# Mutations in a minibinder against a polymerase beta nucleotidyltransferase domain

The target is a polymerase beta nucleotidyltransferase domain-containing protein from the PVC group.

Target sequence: MDDLSDIIERLVESEVDFVLVGGLAAVTHGSSMTTQDIDICCDFSSKNLLRIQAALAGLHPVHRMTTHQVPLELTETNSQALKNLYLDTDWGQLDCLGEILGLGSFEEVKQRSETIVLDGMECLILRIDALITAKEAMSRPKDIETIKQLKAIQRENT

Starting binder sequence: QNPDDAEDEERFERTVDQFLFIFKIYKEKKNEEEIEELKDEMEKQMEDEFGEDRLREFMRLLKELQ

Predicted complex (target, then binder):
Amino acid sequence: MDDLSDIIERLVESEVDFVLVGGLAAVTHGSSMTTQDIDICCDFSSKNLLRIQAALAGLHPVHRMTTHQVPLELTETNSQALKNLYLDTDWGQLDCLGEILGLGSFEEVKQRSETIVLDGMECLILRIDALITAKEAMSRPKDIETIKQLKAIQRENT
Amino acid sequence: QNPDDAEDEERFERTVDQFLFIFKIYKEKKNEEEIEELKDEMEKQMEDEFGEDRLREFMRLLKELQ
Repeated sequence: MDDLSDIIERLVESEVDFVLVGGLAAVTHGSSMTTQDIDICCDFSSKNLLRIQAALAGLHPVHRMTTHQVPLELTETNSQALKNLYLDTDWGQLDCLGEILGLGSFEEVKQRSETIVLDGMECLILRIDALITAKEAMSRPKDIETIKQLKAIQRENT
Repeated sequence: QNPDDAEDEERFERTVDQFLFIFKIYKEKKNEEEIEELKDEMEKQMEDEFGEDRLREFMRLLKELQ
């Protein structure tokens, strides 16, 4: 039930530099949509990517884009080519993005984030206005209801 | 072009980037039979998800890595 927050705990404990985005960020802001996936924006330095790999130790992470079940095996050298990382783990999906459409690079995303406490842990989450911007830039039909909910929440908070 | 092509094109590009990354790892560490098995699976996935024209583009990019 709390496998998603357990993954986040692993990321925090491994000192991964990241911001919560996507569906889990929307739910955290009060959207009623459910999600089984964690989306983060993070620094794609080899150091940070290797920390992500360490955080997932024992969870059997595999690259989810192929059906071939290829294990996650990053090195300092091979990680330099990555721009995004899409994983299945024993505790659920983790998608890592180096840039967010509509917002920009990880540094720009961090500037539009805020600190929250999830299950006693501090982590960064994309602010609600930036999350709306990102979902509108994606222009996906499945996000229409989430965008409406976020806008309603935003109006209540102002 | 189709009004939905922008989303499909971005999805295609992300898929190709991941497939090429994984293929490079396999070429470095695996034998030829394992590499060919991965390649066949990726080509089937690419055709099923994106169609024959985009499969041909992916196959051209794979050939450039060899």

All structures and effects here are computed, and each verdict comes from a prediction rather than an experiment.

## Variant 1: T15I

T15I leaves predicted binding essentially unchanged. In helix 1 of the binder, Thr15 rests against Met65 in a target loop. Isoleucine is larger and more hydrophobic but only grazes that methionine, and binder Glu41 loses a hydrogen bond to target Thr67. The extra bulk brings no evident benefit, so the starting design remains the running best.

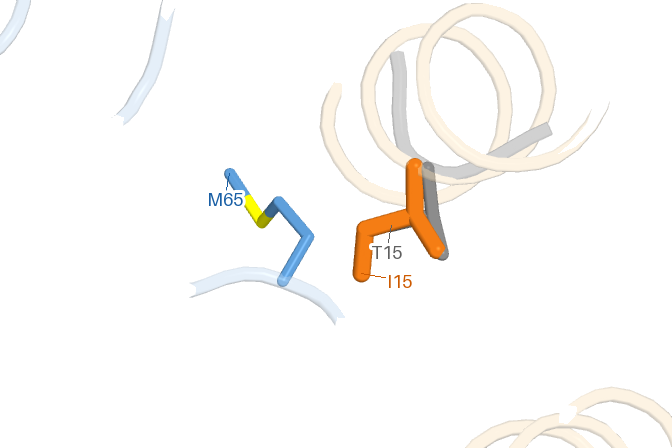
T15I beside target Met65, with the old side chain in gray, the new one in orange and the target in blue. Here and below, any dashes link polar atoms that lie close in one sampled model; the text counts only contacts that most of the models share.

## Variant 2: F21M

With F21M, computed binding goes down sharply. Binder Phe21, in helix 1, lies against target His63, Leu74, Asn78 and Leu82. The methionine variant cannot be placed reliably on the target, so its contacts are unknown. Both side chains are hydrophobic, which suggests that a flexible chain is a poor substitute for a flat, rigid ring here. Phe21 stays.

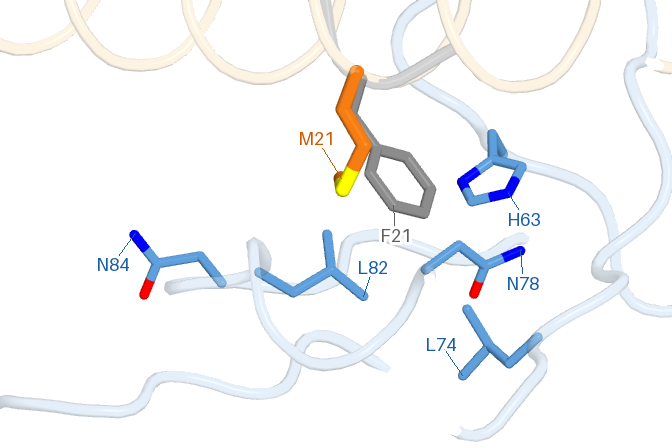
F21M laid onto the earlier design's pose, with target His63, Leu74, Asn78, Leu82 and Asn84.

## Variant 3: E10D and E41K

Together, E10D and E41K are predicted to be strongly deleterious. Binder Glu10, in helix 1, only brushes target Leu101, whereas Glu41, in helix 2, nestles against target Thr67 and His68 and hydrogen-bonds to both. The variant has no dependable binding mode. Reversing the charge of the well-connected Glu41 is the likelier cause, but this pair cannot separate the effects. Neither mutation is kept.

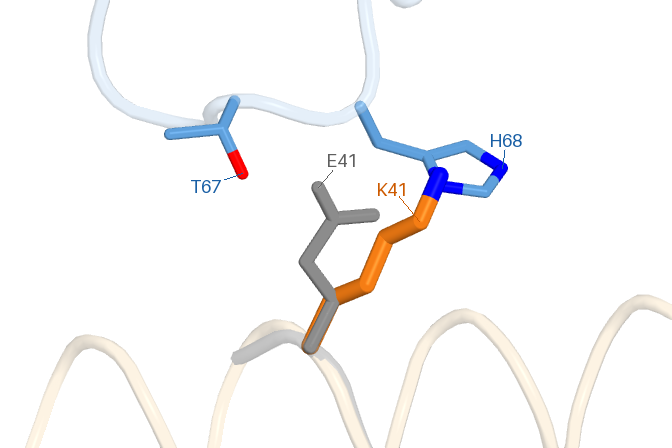
E41K laid onto the earlier design's pose, with target Thr67 and His68.

## Variant 4: D48K

D48K is predicted to be neutral. Neither aspartate nor lysine at this position in binder helix 2 makes a consistent contact with the target, which probably explains why the charge reversal is tolerated. The running best keeps Asp48.

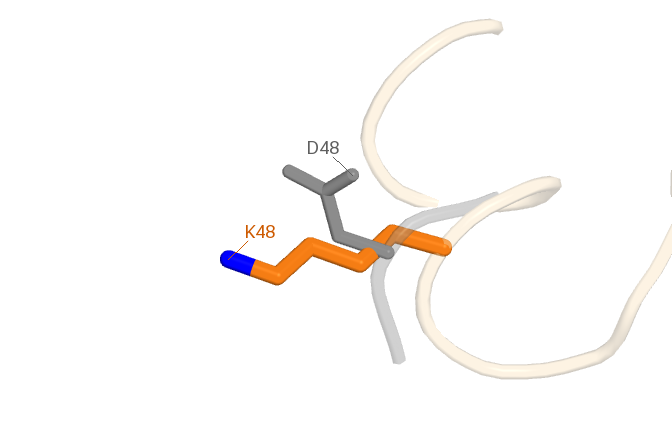
D48K, with no target residue close enough to be drawn.

## Variant 5: I22L and K29N

Predicted binding is reduced when I22L and K29N are combined. In binder helix 1, Ile22 sits against target His63 and Val70, and Lys29 lies at the edge of contact with target Glu73. The modelled placement of the variant is uncertain. Leucine branches farther from the backbone and may fit less well, while asparagine removes a positive charge near an acidic residue. Either could be responsible, and both are discarded.

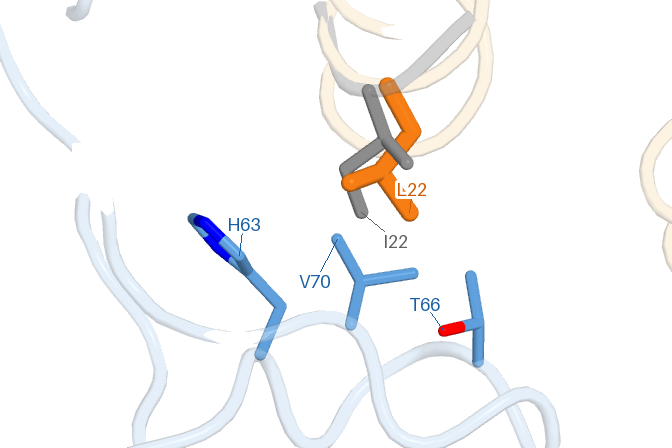
I22L laid onto the earlier design's pose, with target His63, Thr66 and Val70.

## Variant 6: E7A

Computed binding goes up with E7A. Early in binder helix 1, Glu7 leans on target Arg140, whereas Ala7 meets target Met138. Nearby, binder Asp4 gains a hydrogen bond to target Ser139, and binder Arg11 settles against Met138 and hydrogen-bonds to its backbone. Binder Gln45 loses its bond to the backbone of target Thr67.

A small, helix-favoring side chain may let this end of the helix seat more snugly, so that its neighbors can engage. The E7A variant becomes the running best.

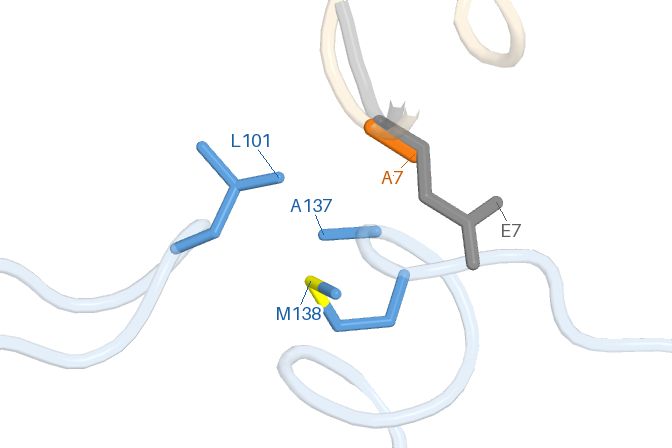
E7A, with the old binder laid onto the new pose, near target Leu101, Ala137 and Met138.

## Variant 7: I25L

I25L is predicted to be beneficial. In binder helix 1, Ile25 makes glancing contact with target His63 and Val70. Leu25 does the same and also reaches toward target Glu73 and Asn78. Leucine's shape or greater helix propensity may help, although such faint contacts do not fully explain the gain. The mutation is carried forward with E7A.

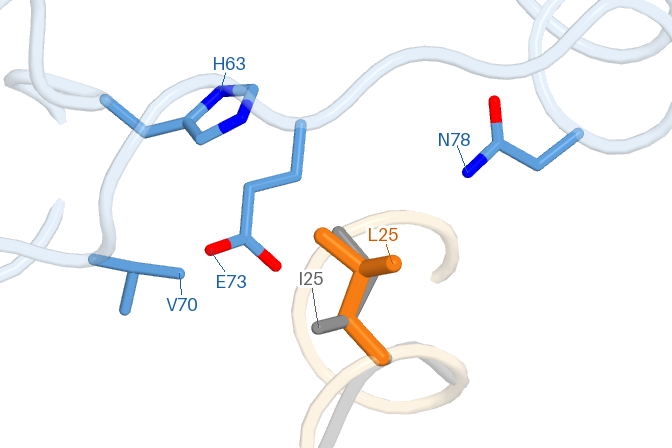
I25L among target His63, Val70, Glu73 and Asn78.

## Variant 8: F21M and L38F

Combining F21M with L38F greatly reduces predicted binding. The binder gives up the Phe21 ring against target His63, Leu74, Asn78 and Leu82, and enlarges Leu38, which sits in helix 2 against target Thr66 and His68. No trustworthy complex emerges. F21M alone caused a similarly large drop, so little can be concluded about Phe38. The running best is unchanged.

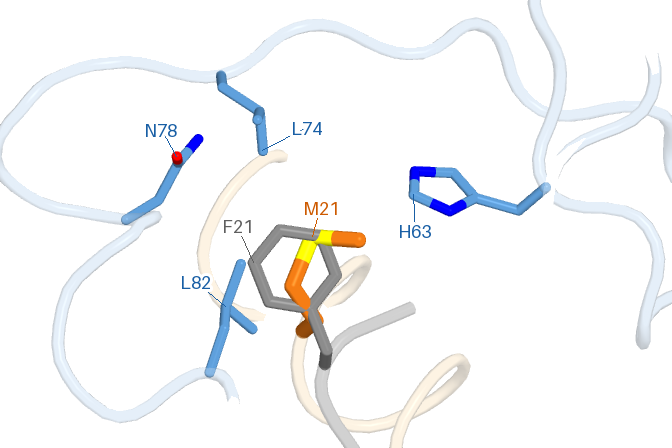
F21M with target His63, Leu74, Asn78 and Leu82.

## Variant 9: D17N

D17N improves predicted binding. Asp17, in binder helix 1, only skims target Lys83 and Asn84. Asn17 hydrogen-bonds to the backbone of target Ala81 and Lys83 and lies against Leu82 and Lys83.

The two side chains are nearly the same size, but an amide can donate hydrogen bonds to backbone carbonyls, which a charged carboxylate cannot. That difference probably suits this loop, even with a lysine nearby. D17N joins the running best.

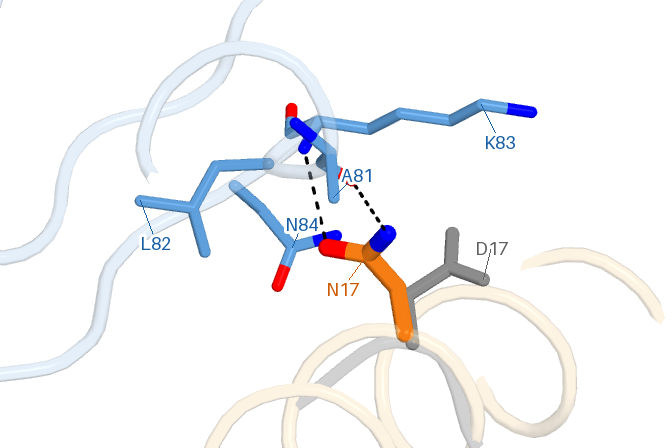
D17N beside target Ala81, Leu82, Lys83 and Asn84.

## Variant 10: E10F

E10F makes no appreciable difference to computed binding. Binder Glu10 now contacts target Leu101 and Met138, and phenylalanine extends this patch to Glu99 and Ile100. Binder Arg14 gains a hydrogen bond to target Tyr86 but loses contact with Leu97 and Met138, while binder Gln18 loses a hydrogen bond to target Asn84. The gains and losses appear to cancel, and Glu10 is retained.

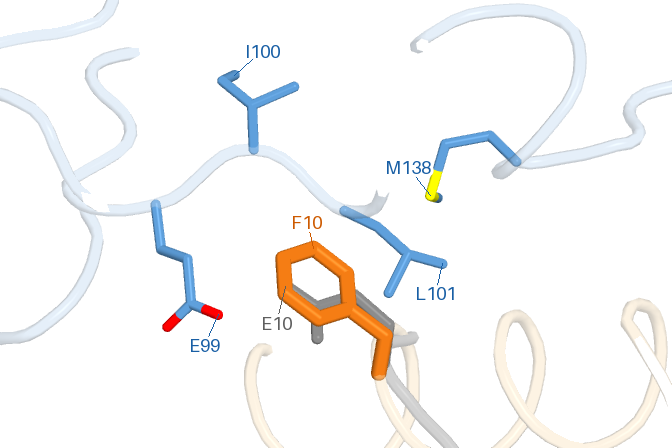
E10F among target Glu99, Ile100, Leu101 and Met138.

## Variant 11: A6K and F19R

Computed binding falls steeply with A6K and F19R. Both lie in binder helix 1, where Ala6 is marginally in touch with target Leu101 and Phe19 covers target Met65 and Thr66. The prediction finds no convincing placement for the variant. Putting a charge in place of the ring against Met65 is a plausible cause, though Lys6 may contribute. Neither mutation is adopted.

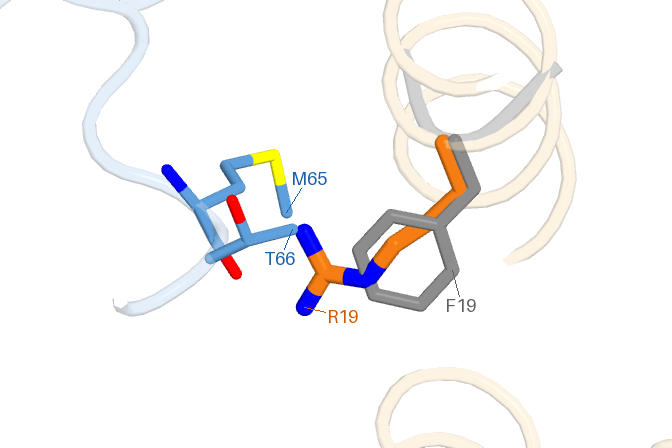
F19R laid onto the earlier design's pose, with target Met65 and Thr66.

## Variant 12: M42N

M42N is predicted to be deleterious. Met42, in binder helix 2, presses against target Thr66, which the shorter, polar asparagine scarcely reaches. Binder Glu41 also loses its contact with Thr66 and its hydrogen bond to the backbone of target Thr67, and binder Asn17 slips away from target Leu82. The long nonpolar side chain seems to support its neighbor's grip on the loop. Met42 is kept.

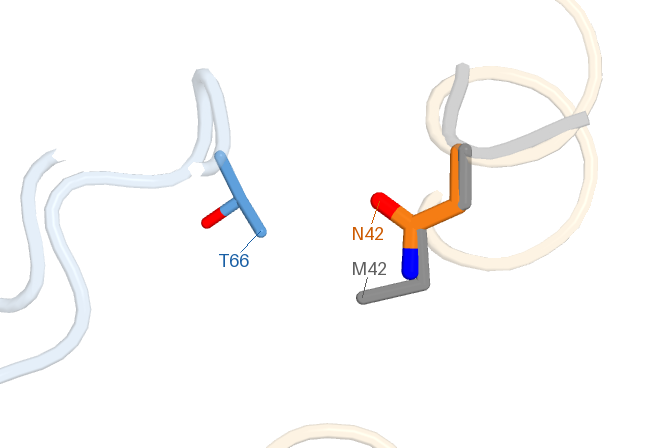
M42N beside target Thr66.

## Variant 13: E41K

On its own, E41K sends computed binding far down. In the running best, binder Glu41 lies against target Thr66 and Thr67 and hydrogen-bonds to Thr67, including its backbone, and to His68. With lysine, the position of the binder becomes uncertain.

A carboxylate accepts hydrogen bonds while a charged lysine only donates them, so this network is unlikely to survive. The mutation could by itself account for the earlier loss with E10D and E41K. Glu41 stays.

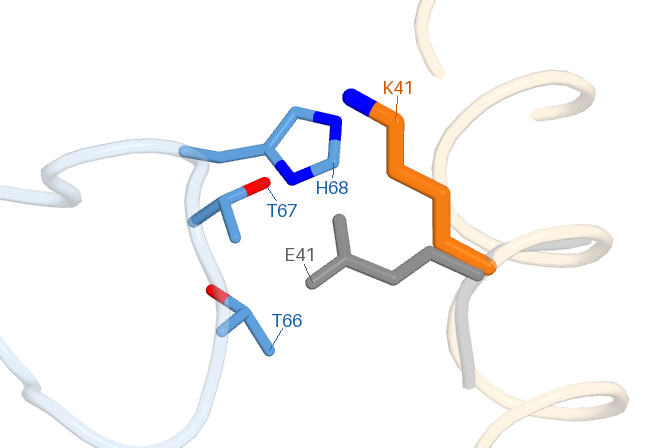
E41K laid onto the earlier design's pose, with target Thr66, Thr67 and His68.

## Variant 14: T15S

Predicted binding is about the same after T15S. Lacking threonine's methyl group, binder Ser15 makes only light contact with target Met65, and binder Arg14 loses contact with target Met138. Since both isoleucine and serine loosen the Met65 contact without a clear penalty, position 15 seems to contribute little. The running best retains threonine.

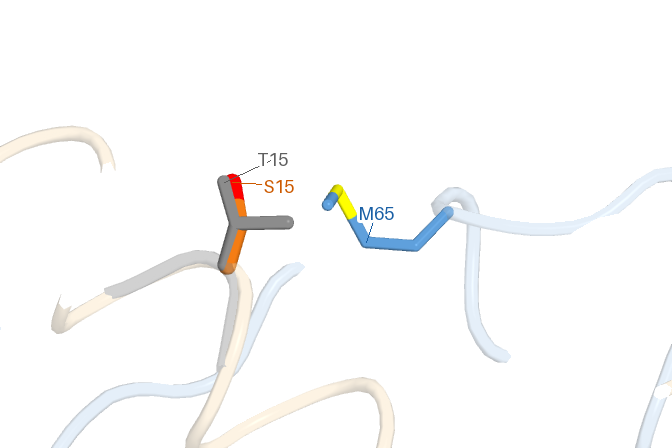
T15S beside target Met65.

## Variant 15: F21H and E37D

The pairing of F21H and E37D is predicted to be beneficial. Binder His21 keeps the contacts of Phe21 with target Asn78 and Leu82 but gives up His63 and Leu74. In binder helix 2, Glu37 hardly meets target His68, whereas the shorter Asp37 hydrogen-bonds to it. Binder Leu25 also closes onto target Val70.

Histidine preserves a flat ring, and aspartate may position its carboxylate better. Neither mutation is tested alone, so the gain belongs to the pair, and both enter the running best.

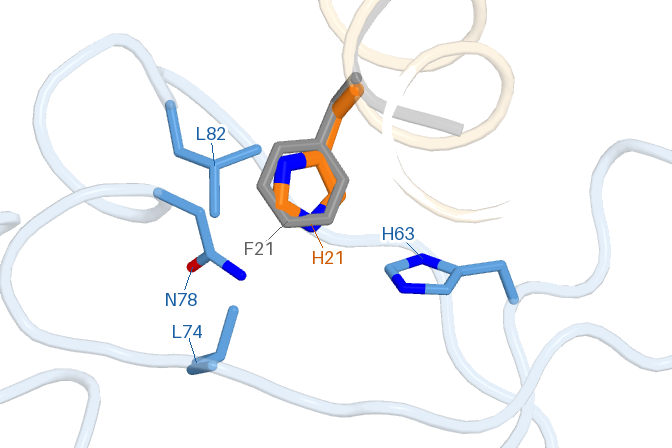
F21H among target His63, Leu74, Asn78 and Leu82.

## Variant 16: H21V

With H21V, computed binding goes down. Binder His21 contacts target Asn78 and Leu82, while the short, branched valine contacts Ala81 and Leu82. Binder Asn17 loses contact with Leu82, and binder Gln18 loses its contact and a hydrogen bond with target Asn84. Taken with F21M, this suggests that position 21 needs a ring's shape more than hydrophobicity alone. His21 is retained.

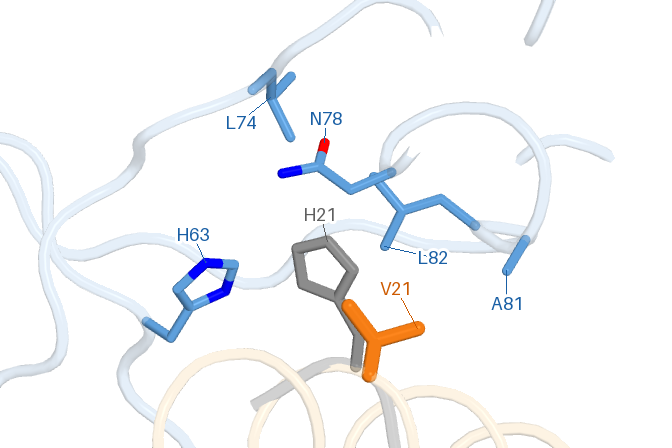
H21V among target His63, Leu74, Asn78, Ala81 and Leu82.

## Final design

The best design overall is variant 15, which carries E7A, D17N, F21H, I25L and E37D. Its interface is confidently modelled, and its predicted binding is much better than that of the starting design.

Final binder sequence: QNPDDAADEERFERTVNQFLHIFKLYKEKKNEEEIEDLKDEMEKQMEDEFGEDRLREFMRLLKELQ

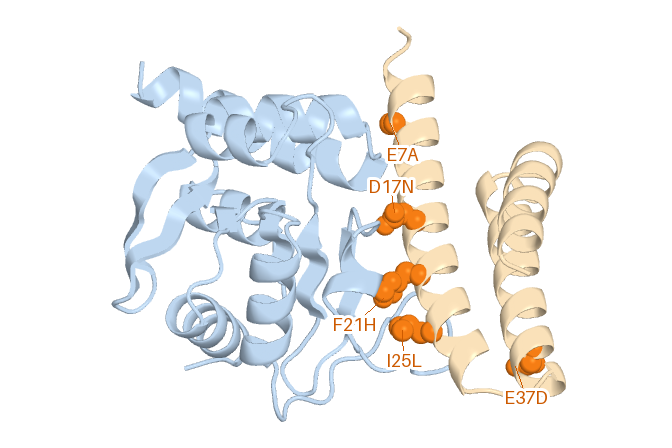
The final complex, with the target in pale blue, the binder in pale orange and side chains that differ from the start as orange spheres.

## What the predictions favor

At the target loop from His63 to Val70, the predictions favor nonpolar packing combined with hydrogen-bond acceptors. Binder Phe19, Ile22, Leu25, Tyr26, Leu38 and Met42 cover the loop, while Glu41 bonds to target Thr67 and His68, and Asp37 to His68. Of these, Glu41, Met42 and Leu25 have support from single mutations.

Along target Asn78 to Tyr86, they favor a flat ring at binder position 21 and an amide at 17 that can bond to the target backbone. Binder Gln18 adds hydrogen bonds to target Asn84, and binder Lys29 forms a salt bridge with target Glu73 nearby. Near target Met138 and Ser139, they favor a small residue at binder position 7, accompanied by hydrogen bonds from binder Asp4 and Arg11.

The substitutions tried singly at binder positions 10, 15 and 48 offer no predicted gain. The predictions argue against lysine at 41, methionine or valine at 21, and a short polar side chain at 42. Arginine at 19 and the I22L and K29N pair are also best avoided, although that evidence comes only from double mutants.